Scientist: The target is a type II toxin-antitoxin system death-on-curing family toxin from Sutterella.

Target sequence: MTACIRHLAAEEIIRVHDLAVEVFGGLPGVVSQGKVEALIARVINFSAYEGIDDLYALAAMYCIAIARGHVFSDGNKRASMNSAILFLLRNGVRLRSVPGLDDVIVRTAAGEMRLPELAEYFRKMPQTVLRR

Starting minibinder sequence: MNEKESEIFRKMLWFVRLRGLELAARGKLSPEEKEAVKDAAALIFNFEFGEDKPISKKQYKKFKKEMKKFAEIANKYLNQ

Here is the predicted structure of the unmutated complex.
């Protein structure tokens, strides 16, 4: 049996964002919880419809959607990065730190990183793939 | 800070990031535990995206104490 992909719940993304705002400052709050839910639904539906089980492509979809989706009052770039990292960790991929990750996220928000490029970036990051 | 200490510090930063994300996502921290996680994250997140300045030995020692508290919280919630 193929492993099930474990997606993020909207409240998890919101909690991660809220903590980052408390730490780094910025305007608290989500523009709409429904927008976060719709974002997750789009990622899940894309995965199911296209038959995609590539974790790095899905992580890139979370990252792009949040970075450009304006789902929070502030901190969308940080929330996008943290959500992609959490998604991969949830699914058994523990990324390790590299220089330049923040530049990648900035380029993603600016439309300079496309889905295949960002997915390959995550795939090539130093990482440990955890069993099951 | 020497090169070894800098590498250990960067690994501790990333550990707090990963475990902090898991703890935040679960939403089960007491107010006191949330403050301890915020304290550890504030020291680390400022250096992750901030200046490439060396941290003083006093700041590093304080960070190591905060890391111990953080690790205890993470073990409480994430070791199962």
């Amino acid at each position: 049996m193929t492993a099930c992909i474990r997606h993020l719940a909207a409240e998890e993304i919101i909690r991660v964002h809220d903590l980052a705002v408390e730490v780094f400052g910025g305007l608290p709050g989500v523009v709409s919880q429904g927008k976060v839910e719709a974002l997750i639904a789009r990622v899940i539906n894309f995965s199911a419809y296209e038959g995609i089980d590539d974790l790095y492509a899905l992580a890139a979809m979370y990252c792009i959607a949040i970075a450009r989706g304006h789902v929070f009052s502030d901190g969308n770039k940080r929330a996008s990065m943290n959500s992609a990292i959490l998604f991969l960790l949830r699914n058994g991929v523990r990324l390790r730190s590299v220089p330049g990750l923040d530049d990648v996220i900035v380029r993603t928000a600016a439309g300079e990183m496309r889905l295949p490029e960002l997915a390959e970036y995550f795939r090539k990051m130093p990482q440990t793939v955890l069993r099951r | 800070m020497n090169e070894k200490e800098s590498e250990i510090f960067r690994k501790m930063l990333w550990f707090v990031r990963l475990r902090g994300l898991e703890l935040a996502a679960r939403g089960k921290l007491s107010p006191e535990e949330k403050e301890a996680v915020k304290d550890a994250a504030a020291l680390i997140f400022n250096f992750e995206f901030g200046e490439d300045k060396p941290i003083s030995k006093k700041q590093y020692k304080k960070f190591k104490k905060e890391m111990k508290k953080f690790a205890e919280i993470a073990n409480k919630y994430l070791n199962q």

Colleague: All the structures and binding changes here are a computational model's predictions, not experimental observations.

Scientist: Is the binder weaker or stronger with A24G and R26A?

Colleague: Neither, by prediction, so the starting design stays. In the binder's first helix, Ala24 rests against target Val16 and Leu19, which glycine only grazes. Binder position 26 skims target Arg15 with either side chain. Binder Lys34 gains contact with target Leu19, perhaps offsetting the lost methyl group.

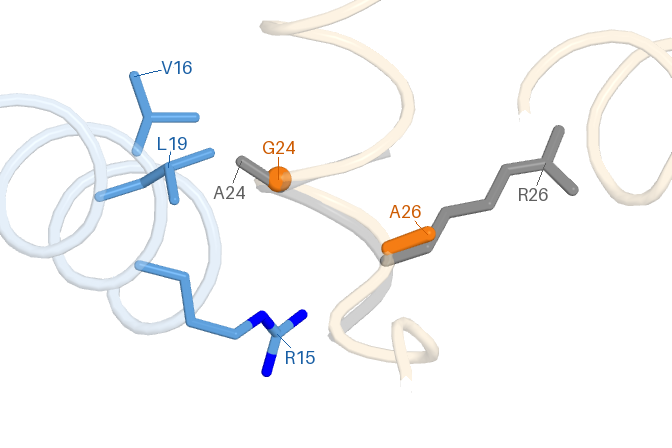
The A24G and R26A swaps, with old side chains gray, new ones orange, and target Arg15, Val16 and Leu19 blue. Here and below, any dashes link polar atoms that lie close in one sampled model; the description keeps to bonds found in a majority of the models.

Scientist: What does R26L do to binding?

Colleague: It enhances predicted binding and is carried forward. Binder Arg26 hardly meets target Arg15, whereas Leu26 makes a backbone hydrogen bond to it. Removing a positive charge near an arginine may help, but alanine does that too, with no gain alongside A24G, so leucine may also position the backbone better.

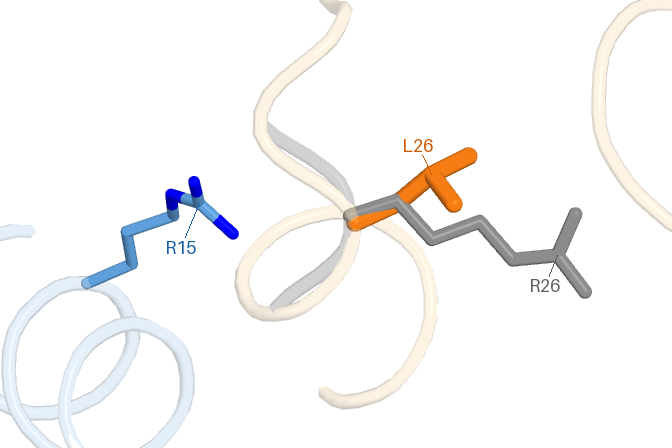
The R26L swap beside target Arg15.

Scientist: Does K34Y compromise recognition of the target?

Colleague: No, predicted recognition improves, and the swap is kept. In the binder's second helix, Lys34 touches target Leu19 and forms a salt bridge with target Glu22. Tyrosine lies against both and hydrogen bonds to the glutamate. A broad ring with a polar tip plausibly suits this partly greasy, partly charged patch.

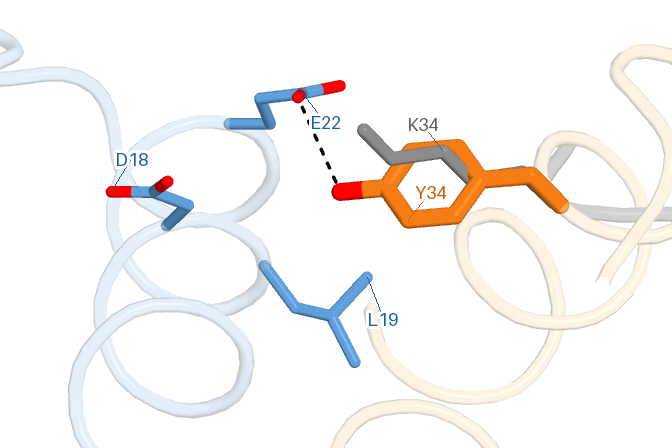
The K34Y swap with target Asp18, Leu19 and Glu22.

Scientist: Would you expect a variant with L21N and F45Y to bind less well than the best design so far?

Colleague: No, comparable binding is expected, and the pair is set aside. Binder Leu21 contacts target Val16, Asn82 and Ile85. Asparagine gives up Ile85 but hydrogen bonds to Asn82, possibly an even trade. At binder position 45, either ring sits against target Val23 and Phe24.

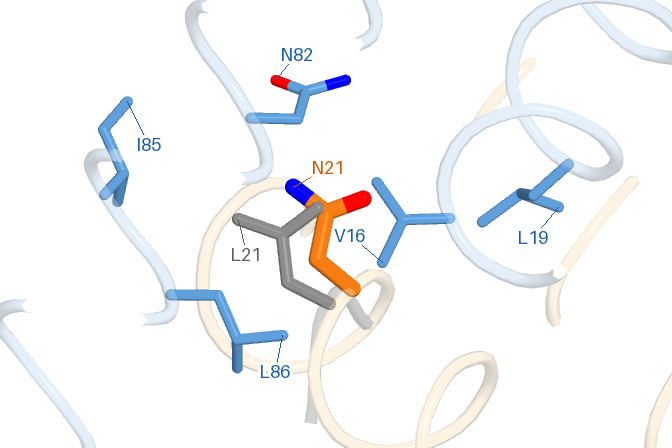
The L21N swap among target Val16, Leu19, Asn82, Ile85 and Leu86.

Scientist: Would L21V with G50A disrupt binding?

Colleague: Yes, modelled binding is weaker, so neither is kept. The shorter valine at binder position 21 retains target Val16 and Asn82 but loses Ile85, without the hydrogen bond asparagine offers in return. Binder loop position 50 has no lasting target contact either way, though replacing a flexible glycine could carry its own cost.

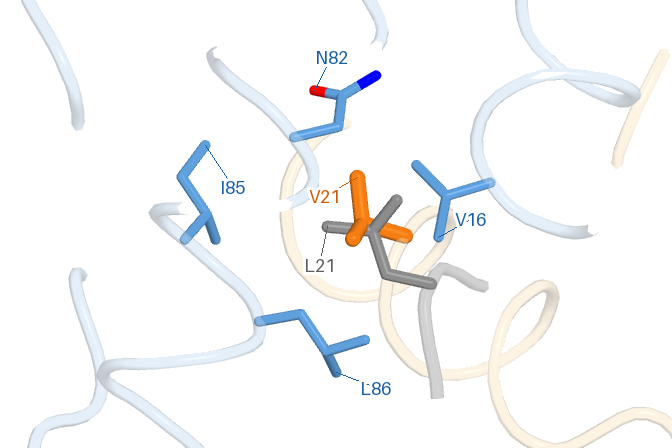
The L21V swap with target Val16, Asn82, Ile85 and Leu86.

Scientist: Would ordering E22M with Y34W give me a better binder than I have now?

Colleague: No, it is predicted to be a worse one. Methionine at binder position 22 meets target Leu89, as glutamate does. Binder Trp34 keeps target Leu19 but loses tyrosine's packing and hydrogen bond with target Glu22. That loss is a plausible cause, although the two swaps cannot be separated here.

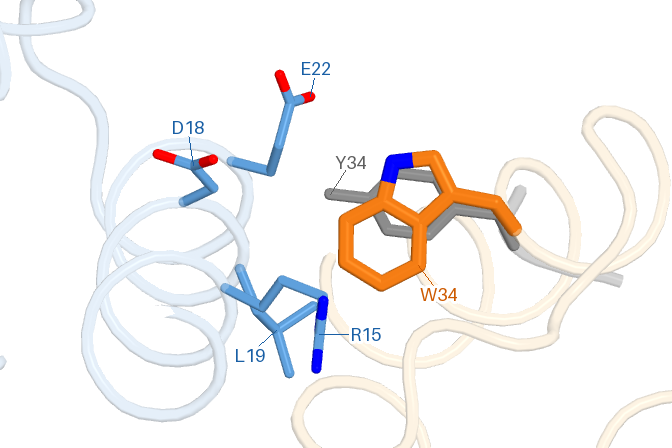
The Y34W swap near target Arg15, Asp18, Leu19 and Glu22.

Scientist: Weaker or stronger with F15K?

Colleague: Neither, in the model, so binder Phe15 stays. This first-helix position makes no persistent contact with the target as phenylalanine or lysine, which probably explains why it tolerates such different chemistry.

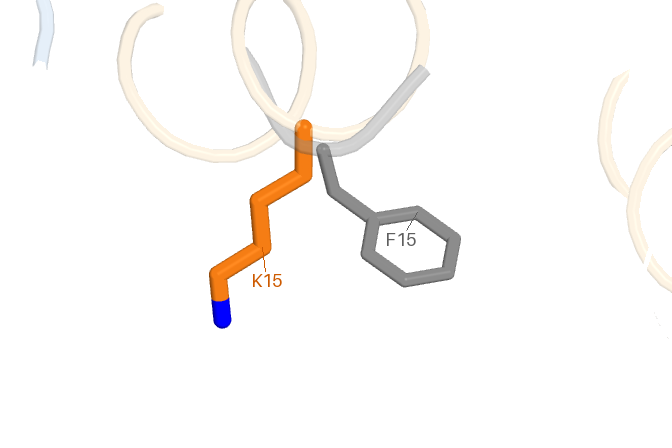
The F15K swap, with no target residue close enough to draw.

Scientist: Explain what E22A and N46D do together.

Colleague: They impair predicted binding and are dropped. Binder Glu22 leans on target Leu89, while alanine only brushes target Leu86 and Leu89, suggesting that glutamate's carbon chain supplies useful packing. Binder position 46, in the second helix, holds no regular contact before or after, but its new charge could also matter.

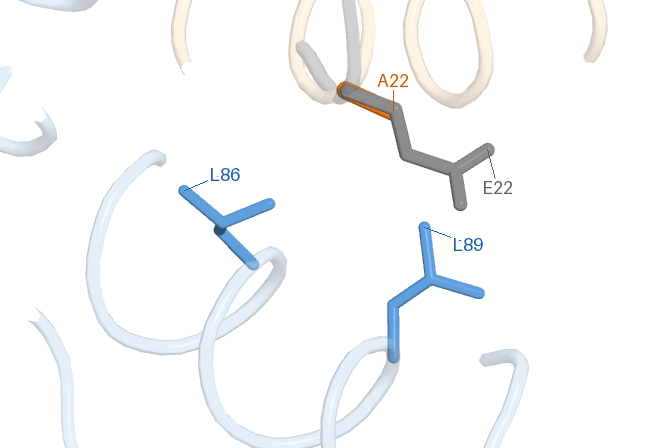
The E22A swap beside target Leu86 and Leu89.

Scientist: Does E22K with E48V compromise recognition?

Colleague: Yes, predicted recognition suffers severely. Beforehand, binder Glu22 contacts target Leu89, and binder Glu48, in a loop, has no stable partner. The variant cannot be placed reliably on the target, so there are no new contacts to interpret. Removing two negative charges and adding a positive one might be unfavorable near the target's arginines.

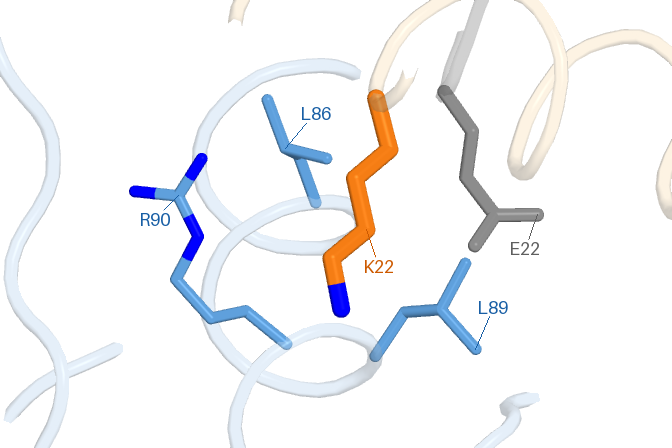
The E22K swap with target Leu86, Leu89 and Arg90.

Scientist: Would you anticipate F45Y alone binding less well than the best design so far?

Colleague: No, comparable binding is expected, and the variant is not adopted. Both rings at binder position 45 lie against target Val23 and Phe24, and the added hydroxyl finds no evident partner.

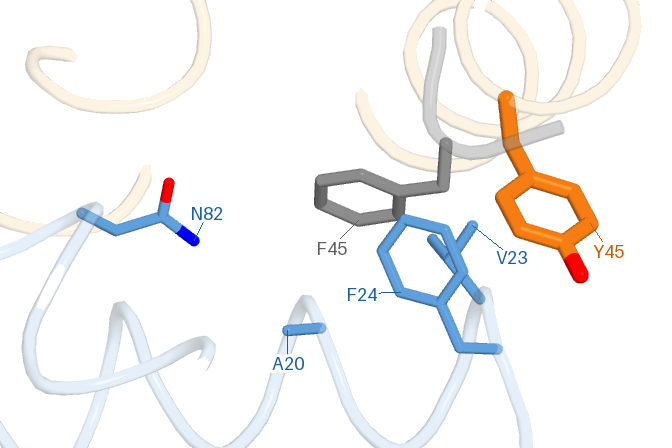
The F45Y swap among target Ala20, Val23, Phe24 and Asn82.

Scientist: Would K57R disrupt binding?

Colleague: No, computed binding looks undisturbed. Position 57, in the binder's third helix, stays positively charged and engages the target in neither form. The best design so far still carries just R26L and K34Y.

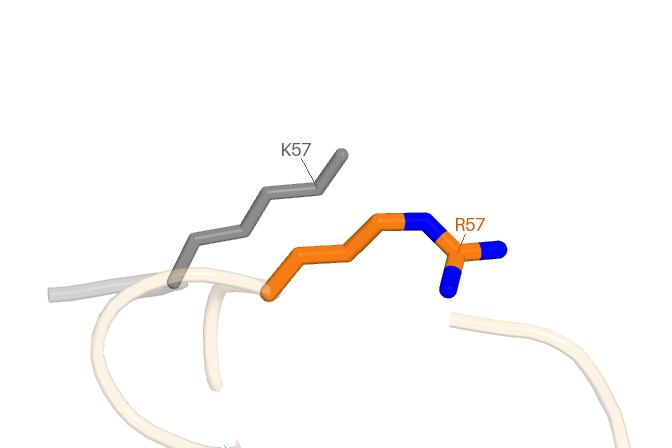
The K57R swap, with no target residue near enough to show.

Scientist: Would ordering A41T with F45Y get me a better binder?

Colleague: Yes, a better one is predicted, and both swaps are kept. In the binder's second helix, Ala41 scarcely reaches target Val23, while the larger threonine settles against it. Binder Tyr45 keeps target Val23 and Phe24 and adds Arg78. Since F45Y alone is neutral, threonine seems to make the difference, either by itself or together with the tyrosine.

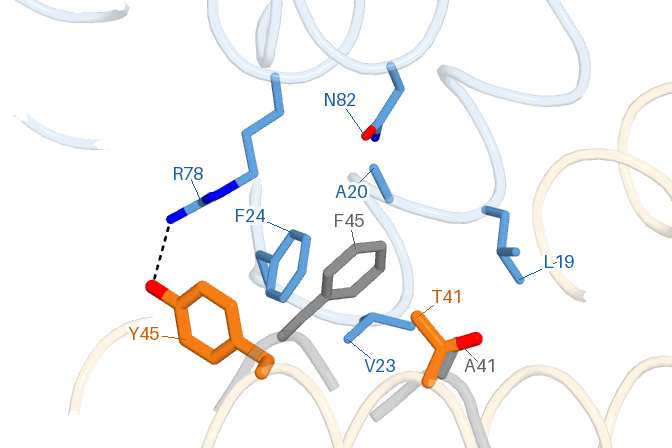
The A41T and F45Y swaps with target residues including Val23, Phe24 and Arg78.

Scientist: Is the binder with K38P weaker or stronger?

Colleague: Far weaker, by prediction. Binder Lys38 lies along target Leu19 and Glu22 and forms a salt bridge with the latter. With proline, no trustworthy arrangement of the complex emerges. Proline removes the charge and lacks the backbone hydrogen that helices rely on, so it probably distorts the second helix as well.

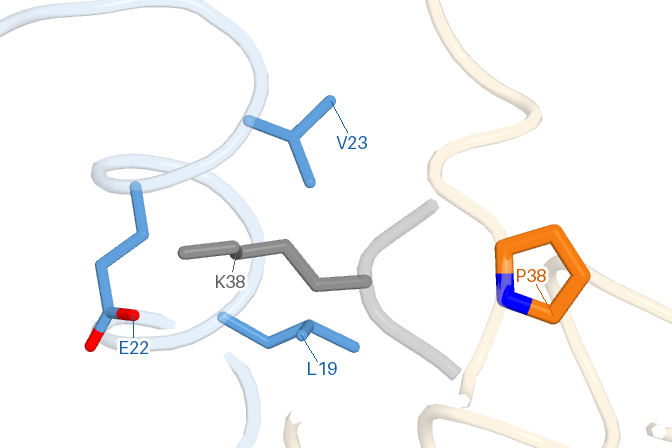
The K38P swap laid onto the earlier design's pose, with target Leu19, Glu22 and Val23.

Scientist: What do L18E and Y34Q do to binding?

Colleague: They greatly impair it in the model. In the binder's first helix, Leu18 touches target Arg94, and glutamate keeps that contact while adding a salt bridge. But binder Gln34 loses tyrosine's hold on target Leu19 and Glu22, and binder Trp14 loses target Leu95 and Ser97, including its hydrogen bond to the Leu95 backbone. The salt bridge apparently cannot repay those losses, though neither swap can be blamed alone.

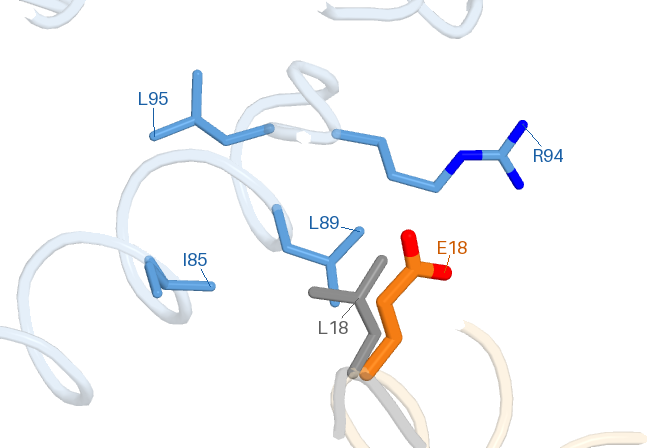
The L18E swap near target Ile85, Leu89, Arg94 and Leu95.

Scientist: Does L18V with L21N compromise recognition?

Colleague: No, predicted recognition improves greatly, and both are carried forward. Binder position 18 leaves target Arg94 for light contact with Ile85 and Leu89. Binder Asn21 again trades target Ile85 for a hydrogen bond to Asn82. Binder Trp14 gains target Ile85 and Leu101, and binder Phe49 gains target Lys77, while some other contacts lapse. The smaller residues may let the helix seat differently, but L21N brings no gain in its earlier pairing and L18V is not tested alone, so the credit goes to the pair.

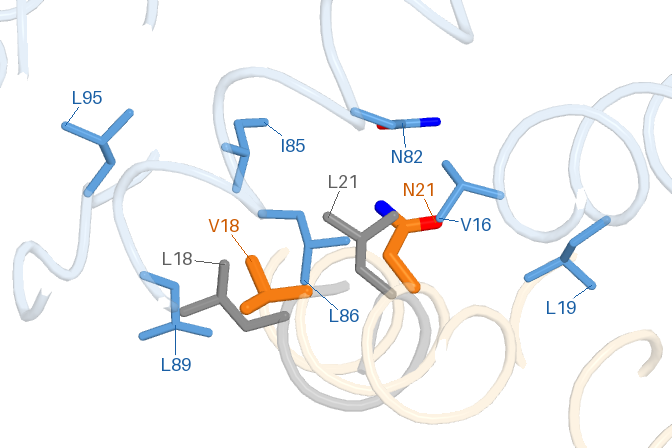
The L18V and L21N swaps with target residues including Val16, Asn82, Ile85 and Leu89.

Scientist: Would you expect V18A to bind less well than the best design so far?

Colleague: Yes, much weaker binding is expected, so valine stays. Binder Val18 lightly touches target Ile85 and Leu89, and alanine grazes only Leu89. Farther away, binder Glu48 loses a salt bridge to target Arg78, and binder Phe49 loses target Lys77. Valine's bulk may therefore set how the whole binder sits, despite its modest direct contact.

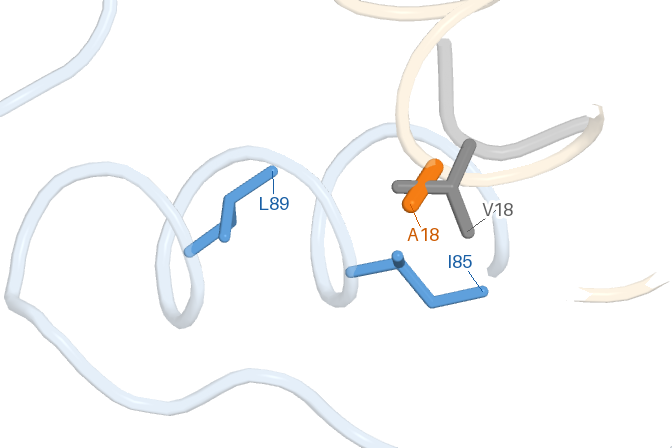
The V18A swap beside target Ile85 and Leu89.

Scientist: Would V18P with A24G disrupt binding?

Colleague: Yes, predicted binding is badly disrupted. Binder Val18 sits by target Ile85 and Leu89, and binder Ala24 against target Leu19, but the variant's placement is too uncertain to say what replaces those contacts. Proline and glycine both tend to destabilize helices, so damage to the first helix is a reasonable guess.

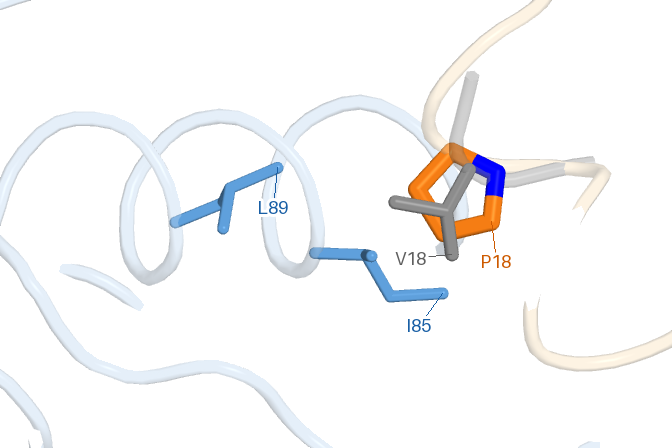
The V18P swap laid onto the earlier design's pose, with target Ile85 and Leu89.

Scientist: Would ordering Y34S with E48P give me a better binder?

Colleague: No, a far worse one is predicted. Binder Ser34 loses tyrosine's contacts with target Leu19 and Glu22, and binder Pro48 loses the salt bridge to target Arg78. Next door, binder Phe49 lets go of target Lys77 and Ile105 and loses its backbone hydrogen bond to Asp102. Serine is probably too short, and proline may reshape the loop, but their shares are unknown.

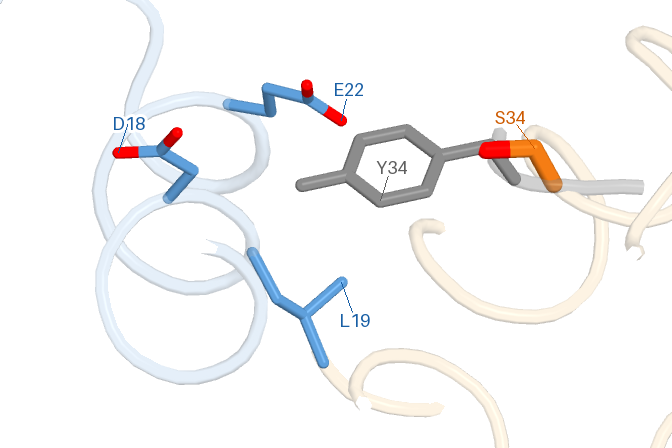
The Y34S swap with target Asp18, Leu19 and Glu22.

Scientist: Which design is best overall?

Colleague: The one carrying L18V, L21N, R26L, K34Y, A41T and F45Y. It is predicted to bind far better than the starting design, and its interface is modelled with confidence.

Final sequence: MNEKESEIFRKMLWFVRVRGNELAALGKLSPEEYEAVKDATALIYNFEFGEDKPISKKQYKKFKKEMKKFAEIANKYLNQ

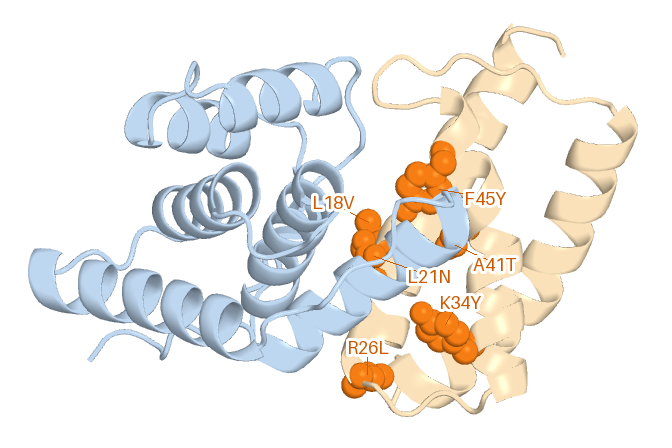
The whole final complex, with the target pale blue, the binder pale orange and side chains that differ from the start as orange spheres.

Scientist: What does this target want from a binder?

Colleague: The predictions favor aromatic side chains on its hydrophobic patches, supported by polar bonds. On the binder's first helix, Trp14 lies among target Ile85, Leu95, Arg96, Ser97 and Leu101, and binder Arg17 hydrogen bonds to target Asn82, though neither binder position is varied. Valine at binder position 18 is favored together with asparagine at 21, which also bonds to target Asn82. Binder Leu26 is preferred to arginine, and binder Glu22 is worth keeping against target Leu89, although its replacements all come paired with other swaps.

On the second helix, the predictions favor binder Tyr34 across target Leu19 and Glu22, binder Lys38 paired with that glutamate, and binder Thr41 combined with Tyr45, whose ring covers target Ala20, Val23, Phe24 and Arg78. In the following loop, acidic binder Glu48 pairs with target Arg78, while binder Phe49, also unvaried, nestles among target residues including Met81, Ile105 and Val106.

The predictions argue against proline in the contacting helices and against shrinking binder Val18 to alanine. Paired swaps that replace binder Tyr34 or Glu48 also fare worse, while the swaps away from the interface, at binder positions 15 and 57, offer no predicted gain.